The target is bacterial holo-[acyl-carrier-protein] synthase.

Target sequence: MILGLGLDVAEIPRIRDSLARFGERFIRRVLTEAEAAGMPANDPASYVAARFAAKEAAAKALGTGFAQGVTQTSIEVVNLPSGAPQLRLHGKALEIASAMGVEKMHISLTHGRDIAAATVILEGAA

Starting nanobody, numbered sequentially rather than by an antibody scheme: QVQLVESGGGLVQAEGSLRLSCLVSGDLFDTSILGWYRQAPGKQREFVARIVNEEVTKYADSVRGRFTISKDNSKKTLYLQMGSLQPEDTAVYYCRLFLHPDYWGQGTQVTVSS

Folding the sequences together gives this model.
Amino acid sequence: MILGLGLDVAEIPRIRDSLARFGERFIRRVLTEAEAAGMPANDPASYVAARFAAKEAAAKALGTGFAQGVTQTSIEVVNLPSGAPQLRLHGKALEIASAMGVEKMHISLTHGRDIAAATVILEGAA
Amino acid sequence: QVQLVESGGGLVQAEGSLRLSCLVSGDLFDTSILGWYRQAPGKQREFVARIVNEEVTKYADSVRGRFTISKDNSKKTLYLQMGSLQPEDTAVYYCRLFLHPDYWGQGTQVTVSS
């Protein structure tokens, strides 16, 4: 049973501008320590935009947005060895997912030249 | 990679008790929803209990009041204390990390004789 669905689009130039303007403060607000460690040295904007979109999509799927103790760092994108993205929830986001009856999370990420997009599906018992 | 190893199953008389353990290797124990499922012969796998932390737990109605889920973060071990066991509780019990469909244990058999 689908319990939540979220879709979000992040504009890569806007993310690039935020990185240039705010630097480390922006990174620490948006990315977990593990995600920041995985940032590519060259042109990190696409990487950050994809995760920004993923976290927005997950927050929409949870039905909370970034409220009720859910922050951007409560939601983490981890790449499997295959390169496929997987979500990891922390703190209040994890508790809310449990209360909803979420058993599986699905995520897809993509980006083009100017846009990163993410979709998240939260699935409960059949 | 994460591995889940169950232990503590066995044969027990009706009204008896057992404690199942699940050792979680890897780095997901502290940030996951952990739980137990069971599967009786010829039946679908069913939810038993899950835990996020000591204050956030859920039980299937059929086990509420008889079973207690807990975890020990220092030992990276999930527990299921089963009391007032009945023959209907006979099943293979699996531990699971929720939100990650590839992380199930191999199962441990619980058999409750009348």

All structures and binding effects described here are computed predictions, and none has been measured.

## Ser32Ile

What does a greasier side chain do at position 32 of the binder's CDR1? Ser32Ile ranks lower than the starting design. Serine only grazes Leu94 on a target helix, and with isoleucine there is no reliable model of the complex to explain the drop. The starting design remains the current lead.

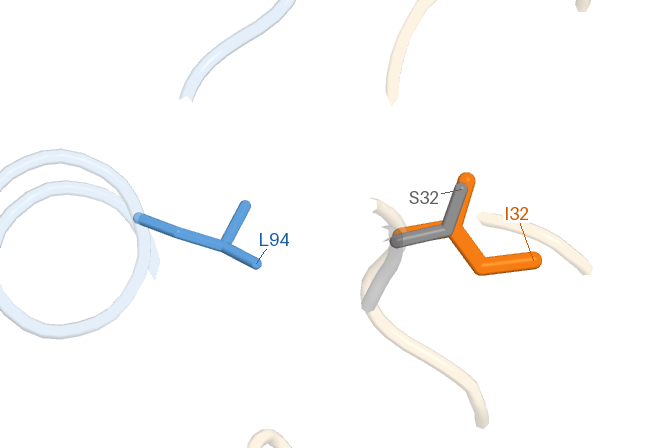
Ser32Ile near target Leu94, with the old side chain in gray, the new one in orange and target residues in blue. Here and below, any dashes link polar atoms that lie close in one sampled model; only those that persist from model to model count as bonds in the text.

## Thr31Glu

How does an acid fare one position earlier? Thr31Glu ranks higher and becomes the current lead. Threonine rests against target His90, while the longer glutamate hydrogen-bonds to it, a plausible source of the gain. Elsewhere, binder His100 picks up contact with target Arg88, and binder Leu99 loses a backbone hydrogen bond to target Glu103.

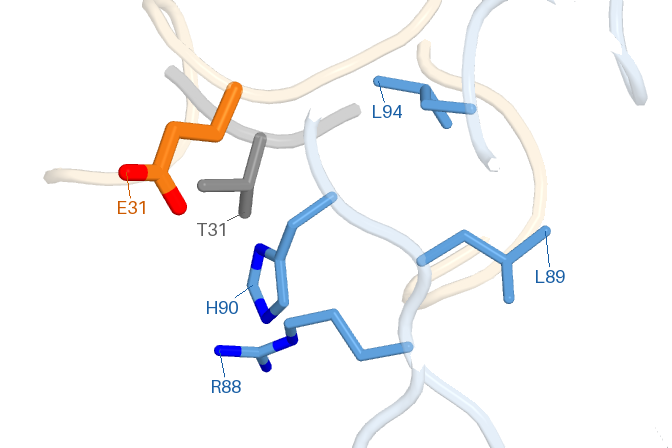
Thr31Glu with target Arg88, Leu89, His90 and Leu94.

## Ile33Thr/Leu99Ile

What happens when two hydrophobic contacts change together? Ile33Thr/Leu99Ile ranks far lower. In the current lead, Ile33 of CDR1 lies against target Leu94 and Ser98, and Leu99 of CDR3 covers target Val102 through Met105. Threonine adds polarity and isoleucine branches closer to the backbone, so either could spoil the fit. The mutant has no dependable binding pose, and neither mutation can be singled out.

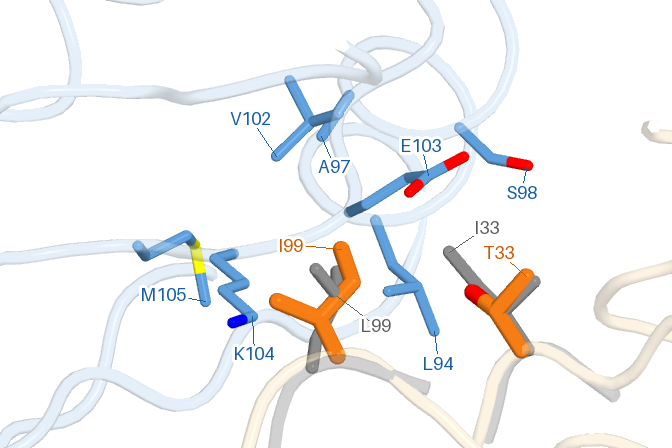
Ile33Thr/Leu99Ile with target Leu94, Ala97, Ser98 and Val102 through Met105.

## Leu99Tyr

Can an aromatic ring stand in for the binder's Leu99? Leu99Tyr ranks far below the current lead, and the model cannot place it with confidence. Leucine nestles where a target loop runs into the strand carrying Glu103, and a rigid, hydroxyl-tipped ring may fit that spot poorly.

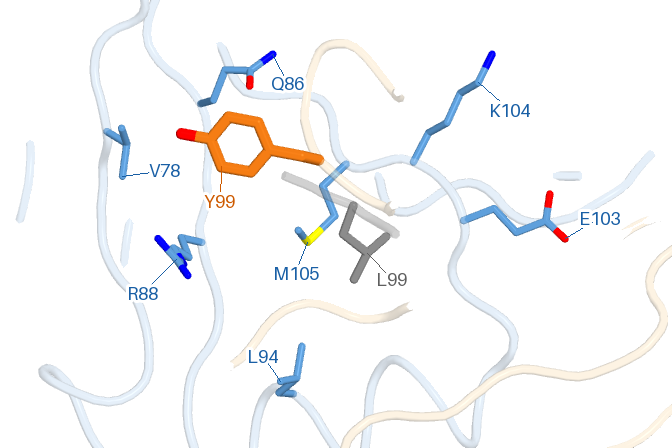
Leu99Tyr with surrounding target residues, including Leu94, Glu103, Lys104 and Met105.

## Ile33Phe

And a ring at binder position 33? Ile33Phe also ranks far lower, with no trustworthy pose. Phenylalanine is hydrophobic like isoleucine, so the likelier problem is its size or shape against target Leu94 and Ser98.

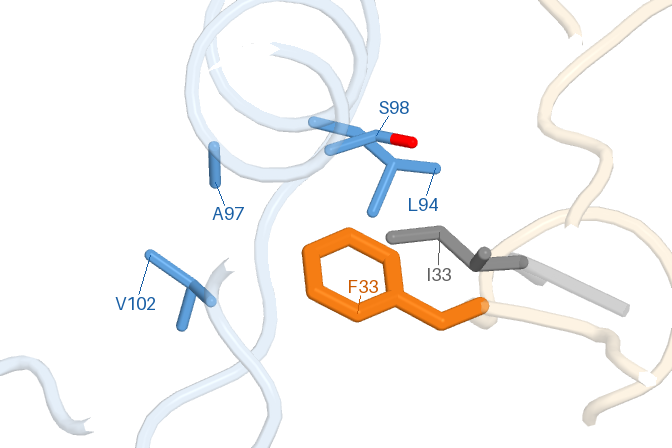
Ile33Phe with target Leu94, Ala97, Ser98 and Val102.

## Pro101Tyr

What does tyrosine do in place of the CDR3 proline? Pro101Tyr ranks far higher and is the new current lead. Proline makes no lasting target contact, and tyrosine only brushes Arg88 on a target strand, which seems too little to explain the gain. Removing proline may let the loop settle differently. New contacts do appear elsewhere: binder Tyr37, Arg50 and Lys58 lean on target Glu103, Ser98 and Gly101, respectively.

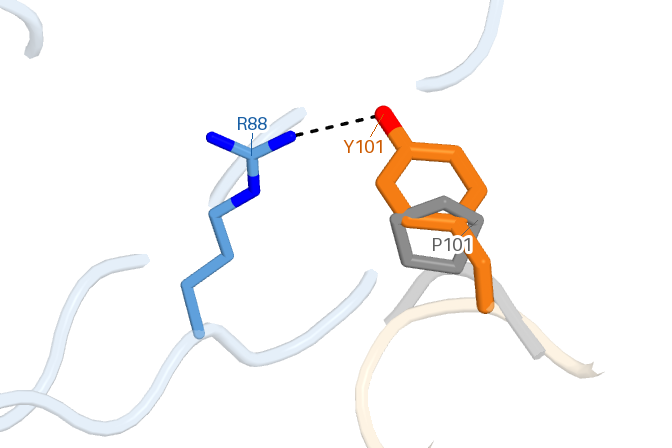
Pro101Tyr beside target Arg88.

## Asp102Tyr

How does the same substitution play out next door? Asp102Tyr ranks far lower and yields no reliable pose. The binder's Asp102 has no steady contact with the target, so the contacts do not explain the result. The aspartate may help shape CDR3.

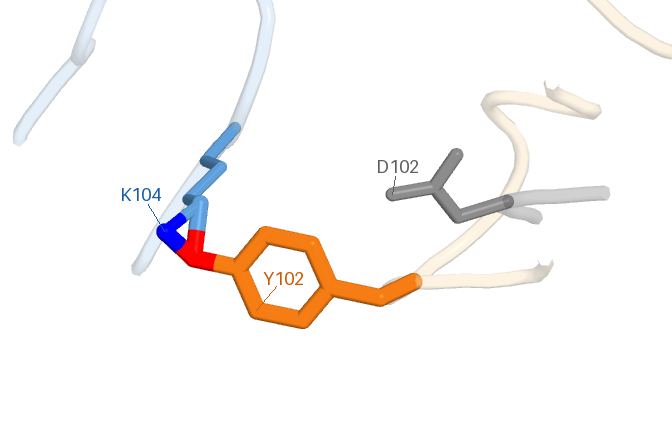
Asp102Tyr near target Lys104.

## Val56Asn/Asp102Tyr

What if that tyrosine comes with a mutation in CDR2? Val56Asn/Asp102Tyr ranks far lower than the current lead too. Asn56 keeps valine's contact with target Glu95 and adds a hydrogen bond to target Ser98, while Tyr102 reaches target Lys104. Binder Leu99 regains its backbone hydrogen bond but loses touch with Lys104, and binder Tyr37 and Lys58 give up their recently gained contacts. Since Asp102Tyr fares badly alone, it is the likelier cause.

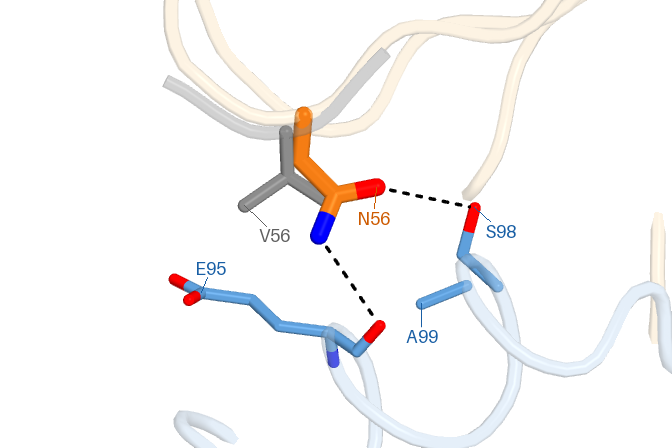
The Val56Asn mutation of this pair, with target Glu95, Ser98 and Ala99.

## Arg50Ile

Can a hydrophobic residue replace the arginine in CDR2? Arg50Ile ranks lower. Arginine stretches across target Ser98 and Gly101, hydrogen-bonds to the backbone of target Val102 and forms a salt bridge with Glu103. Short, uncharged isoleucine manages only a glancing touch on Ser98. Binder Tyr37 also loses its hold on Glu103, suggesting that these contacts support one another.

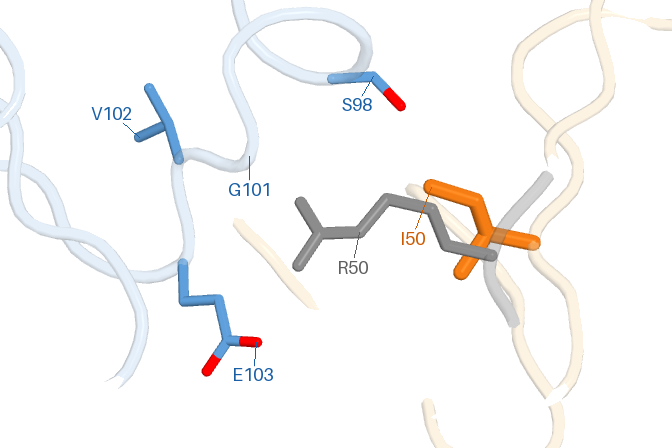
Arg50Ile with target Ser98, Gly101, Val102 and Glu103.

## His100Asn

What does a smaller polar residue do at position 100 of CDR3? His100Asn ranks higher and takes over as the current lead. Asparagine keeps histidine's contact with target Arg88 and its hydrogen bond to the backbone of target Leu89, though it no longer presses against Leu89. Binder Tyr101 now sits more fully against Arg88, so the compact amide may preserve the useful bond while giving its neighbor room.

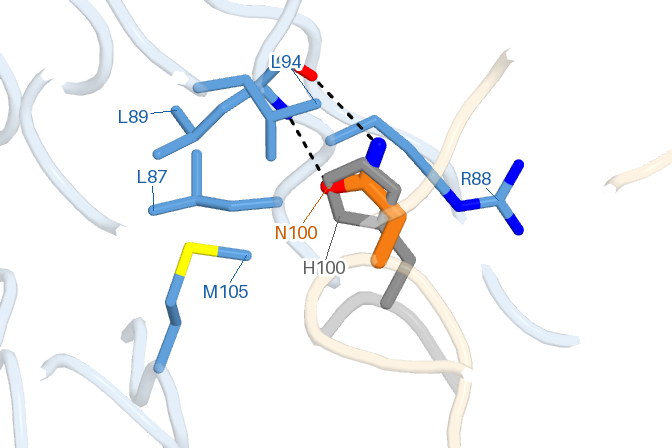
His100Asn with target Leu87, Arg88, Leu89, Leu94 and Met105.

## Arg50Glu

What about reversing the charge at binder position 50? Arg50Glu ranks lower. Glutamate hydrogen-bonds to target Ser98, but the salt bridge to Glu103 and the bond to the Val102 backbone are gone. Binder Tyr37 loses its hydrogen bond to Glu103, and binder Phe98 its contact there. New hydrogen bonds from binder Asn53 and Lys58 to the target backbone apparently do not compensate. As with isoleucine, the loss of arginine's reach and positive charge is the probable cause.

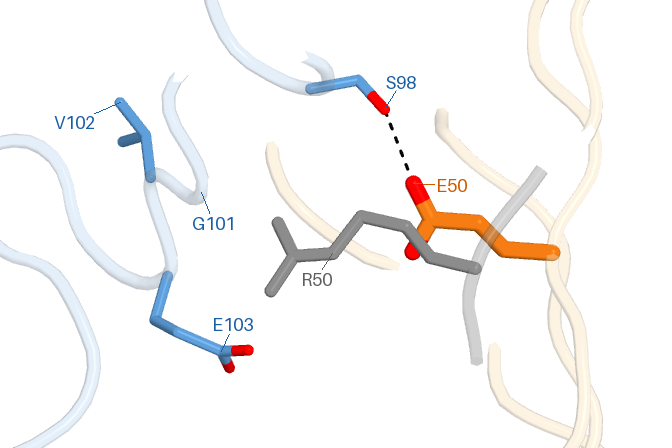
Arg50Glu with target Ser98, Gly101, Val102 and Glu103.

## Arg96Asn

How much does the arginine in CDR3 matter? Arg96Asn ranks far lower. Binder Arg96 forms its own salt bridge with target Glu103, whereas asparagine, shorter and neutral, makes no sustained target contact. Binder Tyr37 loses its hydrogen bond to Glu103, and binder Arg50 lets go of target Gly101 and Val102. Arg96 seems to anchor a wider polar network.

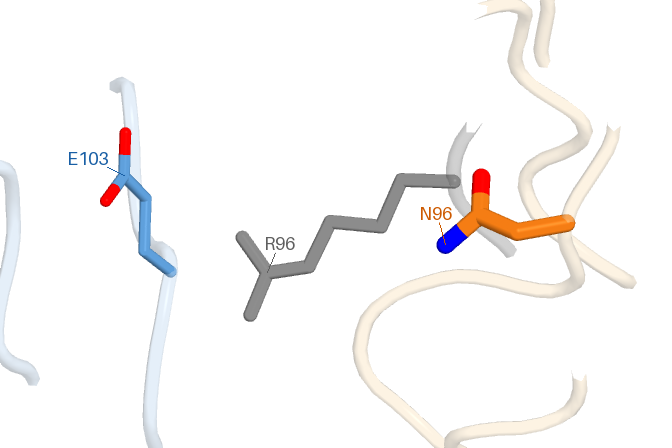
Arg96Asn beside target Glu103.

## Ser32Asp/Ile33Val

What comes of pairing an acid with a smaller hydrophobic residue in CDR1? Ser32Asp/Ile33Val ranks higher and becomes the current lead. Asp32, like serine, only skims target Leu94. Val33 keeps isoleucine's contact with Leu94 but not with target Ser98, whose backbone now accepts a hydrogen bond from binder Arg50. Binder Leu99 shifts from target Lys104 and Met105 toward Ala97. The binder may sit more comfortably on the helix, but the credit belongs to the pair.

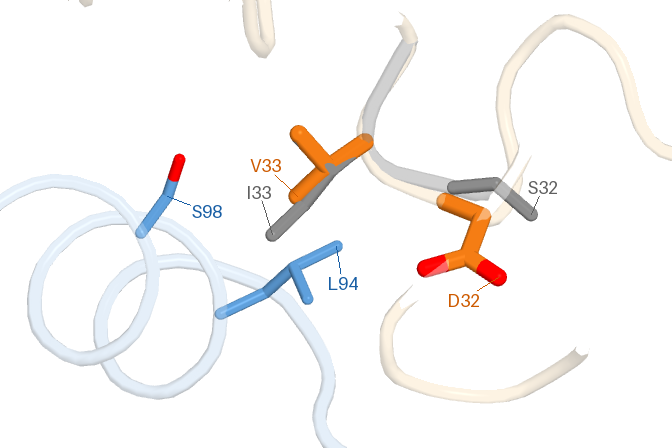
Ser32Asp/Ile33Val with target Leu94 and Ser98.

## Asp32Met/Arg50Glu

How does glutamate at position 50 fare alongside methionine at 32? Asp32Met/Arg50Glu ranks far lower. Methionine makes no more of target Leu94 than aspartate does. Glu50 again trades arginine's network for a hydrogen bond to target Ser98, while binder Tyr37 loses target Glu103 and binder Lys58 loses target Gly101. Arg50Glu is already unfavorable in an earlier lead, and methionine's share of this drop is unknown.

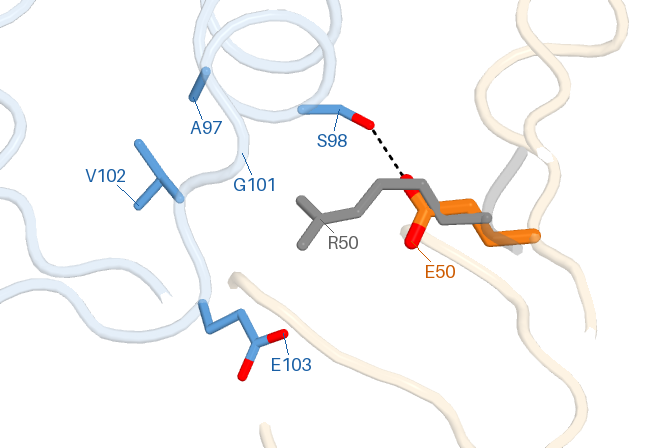
The Arg50Glu mutation of this pair, with target Ala97, Ser98, Gly101, Val102 and Glu103.

## Asn100His/Tyr101Asp

What if histidine returns to CDR3 with an acid beside it? Asn100His/Tyr101Asp ranks lower. Asp101 replaces tyrosine's contact with target Arg88 with a salt bridge. His100 still bonds to the target's Leu89 backbone, but lacks the backbone hydrogen bond Asn100 makes to Arg88, and spreads onto Leu89 and Leu94. Binder Val33 and Leu99 both lose Leu94, so the ring may be displacing them.

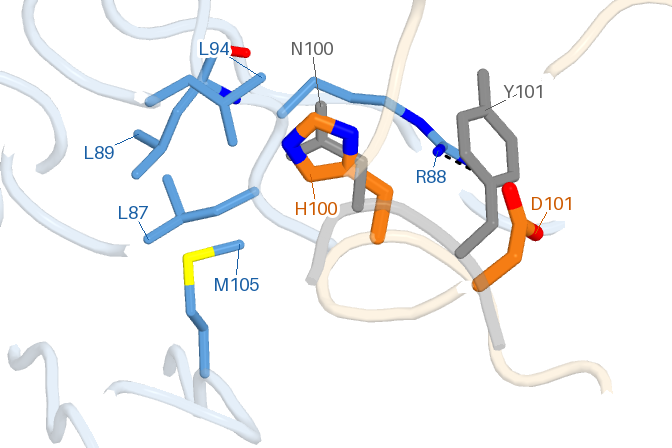
Asn100His/Tyr101Asp with target Leu87, Arg88, Leu89, Leu94 and Met105.

## Asn53Phe

Does a ring suit position 53 in CDR2? Asn53Phe ranks below the current lead. Asparagine both touches and hydrogen-bonds to target Glu95. Phenylalanine lies against Glu95 and target Gly91 but cannot make that bond, and the added surface seems a poor exchange beside a charged side chain.

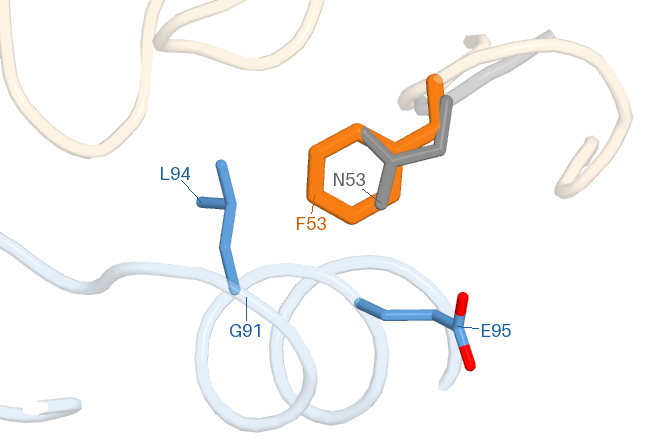
Asn53Phe with target Gly91, Leu94 and Glu95.

## Tyr101Asp

What does aspartate at binder position 101 do on its own? Tyr101Asp ranks about level with the current lead, which stays in place. A salt bridge to target Arg88 appears to serve as well as tyrosine's ring. This points to histidine as the likely liability in Asn100His/Tyr101Asp, and fits the idea that Pro101Tyr helps partly by removing proline.

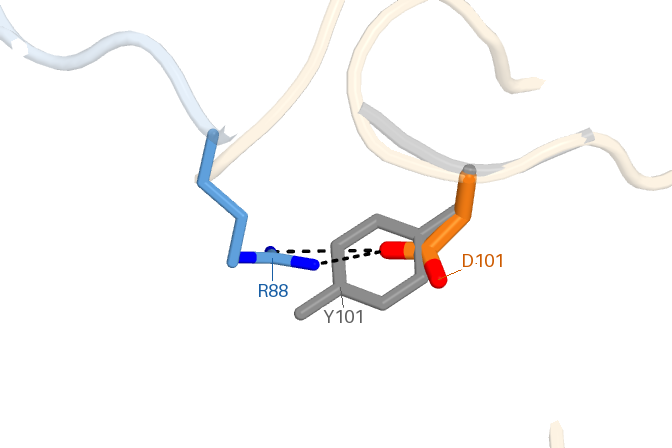
Tyr101Asp beside target Arg88.

## What this target wants

The best design overall carries Thr31Glu/Ser32Asp/Ile33Val/His100Asn/Pro101Tyr. It ranks far higher than the starting nanobody, and its interface is predicted with confidence.

Final sequence: QVQLVESGGGLVQAEGSLRLSCLVSGDLFDEDVLGWYRQAPGKQREFVARIVNEEVTKYADSVRGRFTISKDNSKKTLYLQMGSLQPEDTAVYYCRLFLNYDYWGQGTQVTVSS

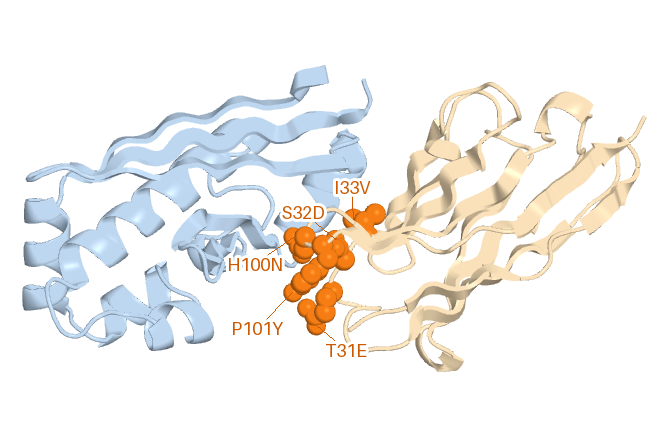
The final complex, with the target in pale blue, the binder in pale orange and side chains that differ from the start as orange spheres.

The predictions favor long, positive side chains around target Glu103. Binder Arg50 and Arg96 both form salt bridges to it, supported by framework Tyr37 and by Phe98, and every tested replacement of either arginine ranks lower.

On the target helix, they favor modest aliphatic residues: binder Val33 against Leu94, and binder Leu99 spanning Leu94, Ala97 and Ser98 through to Val102 and Glu103. Aromatic rings at either position are strongly disfavored. Binder Val52 and Val56 flank target Glu95, where a hydrogen-bonding asparagine at position 53 does better than phenylalanine.

Along the target strand at Arg88 and Leu89, the models prefer compact asparagine at binder position 100, followed by tyrosine or aspartate rather than proline. Binder Asp102 is better kept than changed to tyrosine, although it has no steady target contact. In CDR1, glutamate at 31 is favored, though its bond to target His90 is not among the final contacts. Aspartate at 32 is supported only together with Val33, and neither mutant with a hydrophobic residue at 32 improves the predicted binding.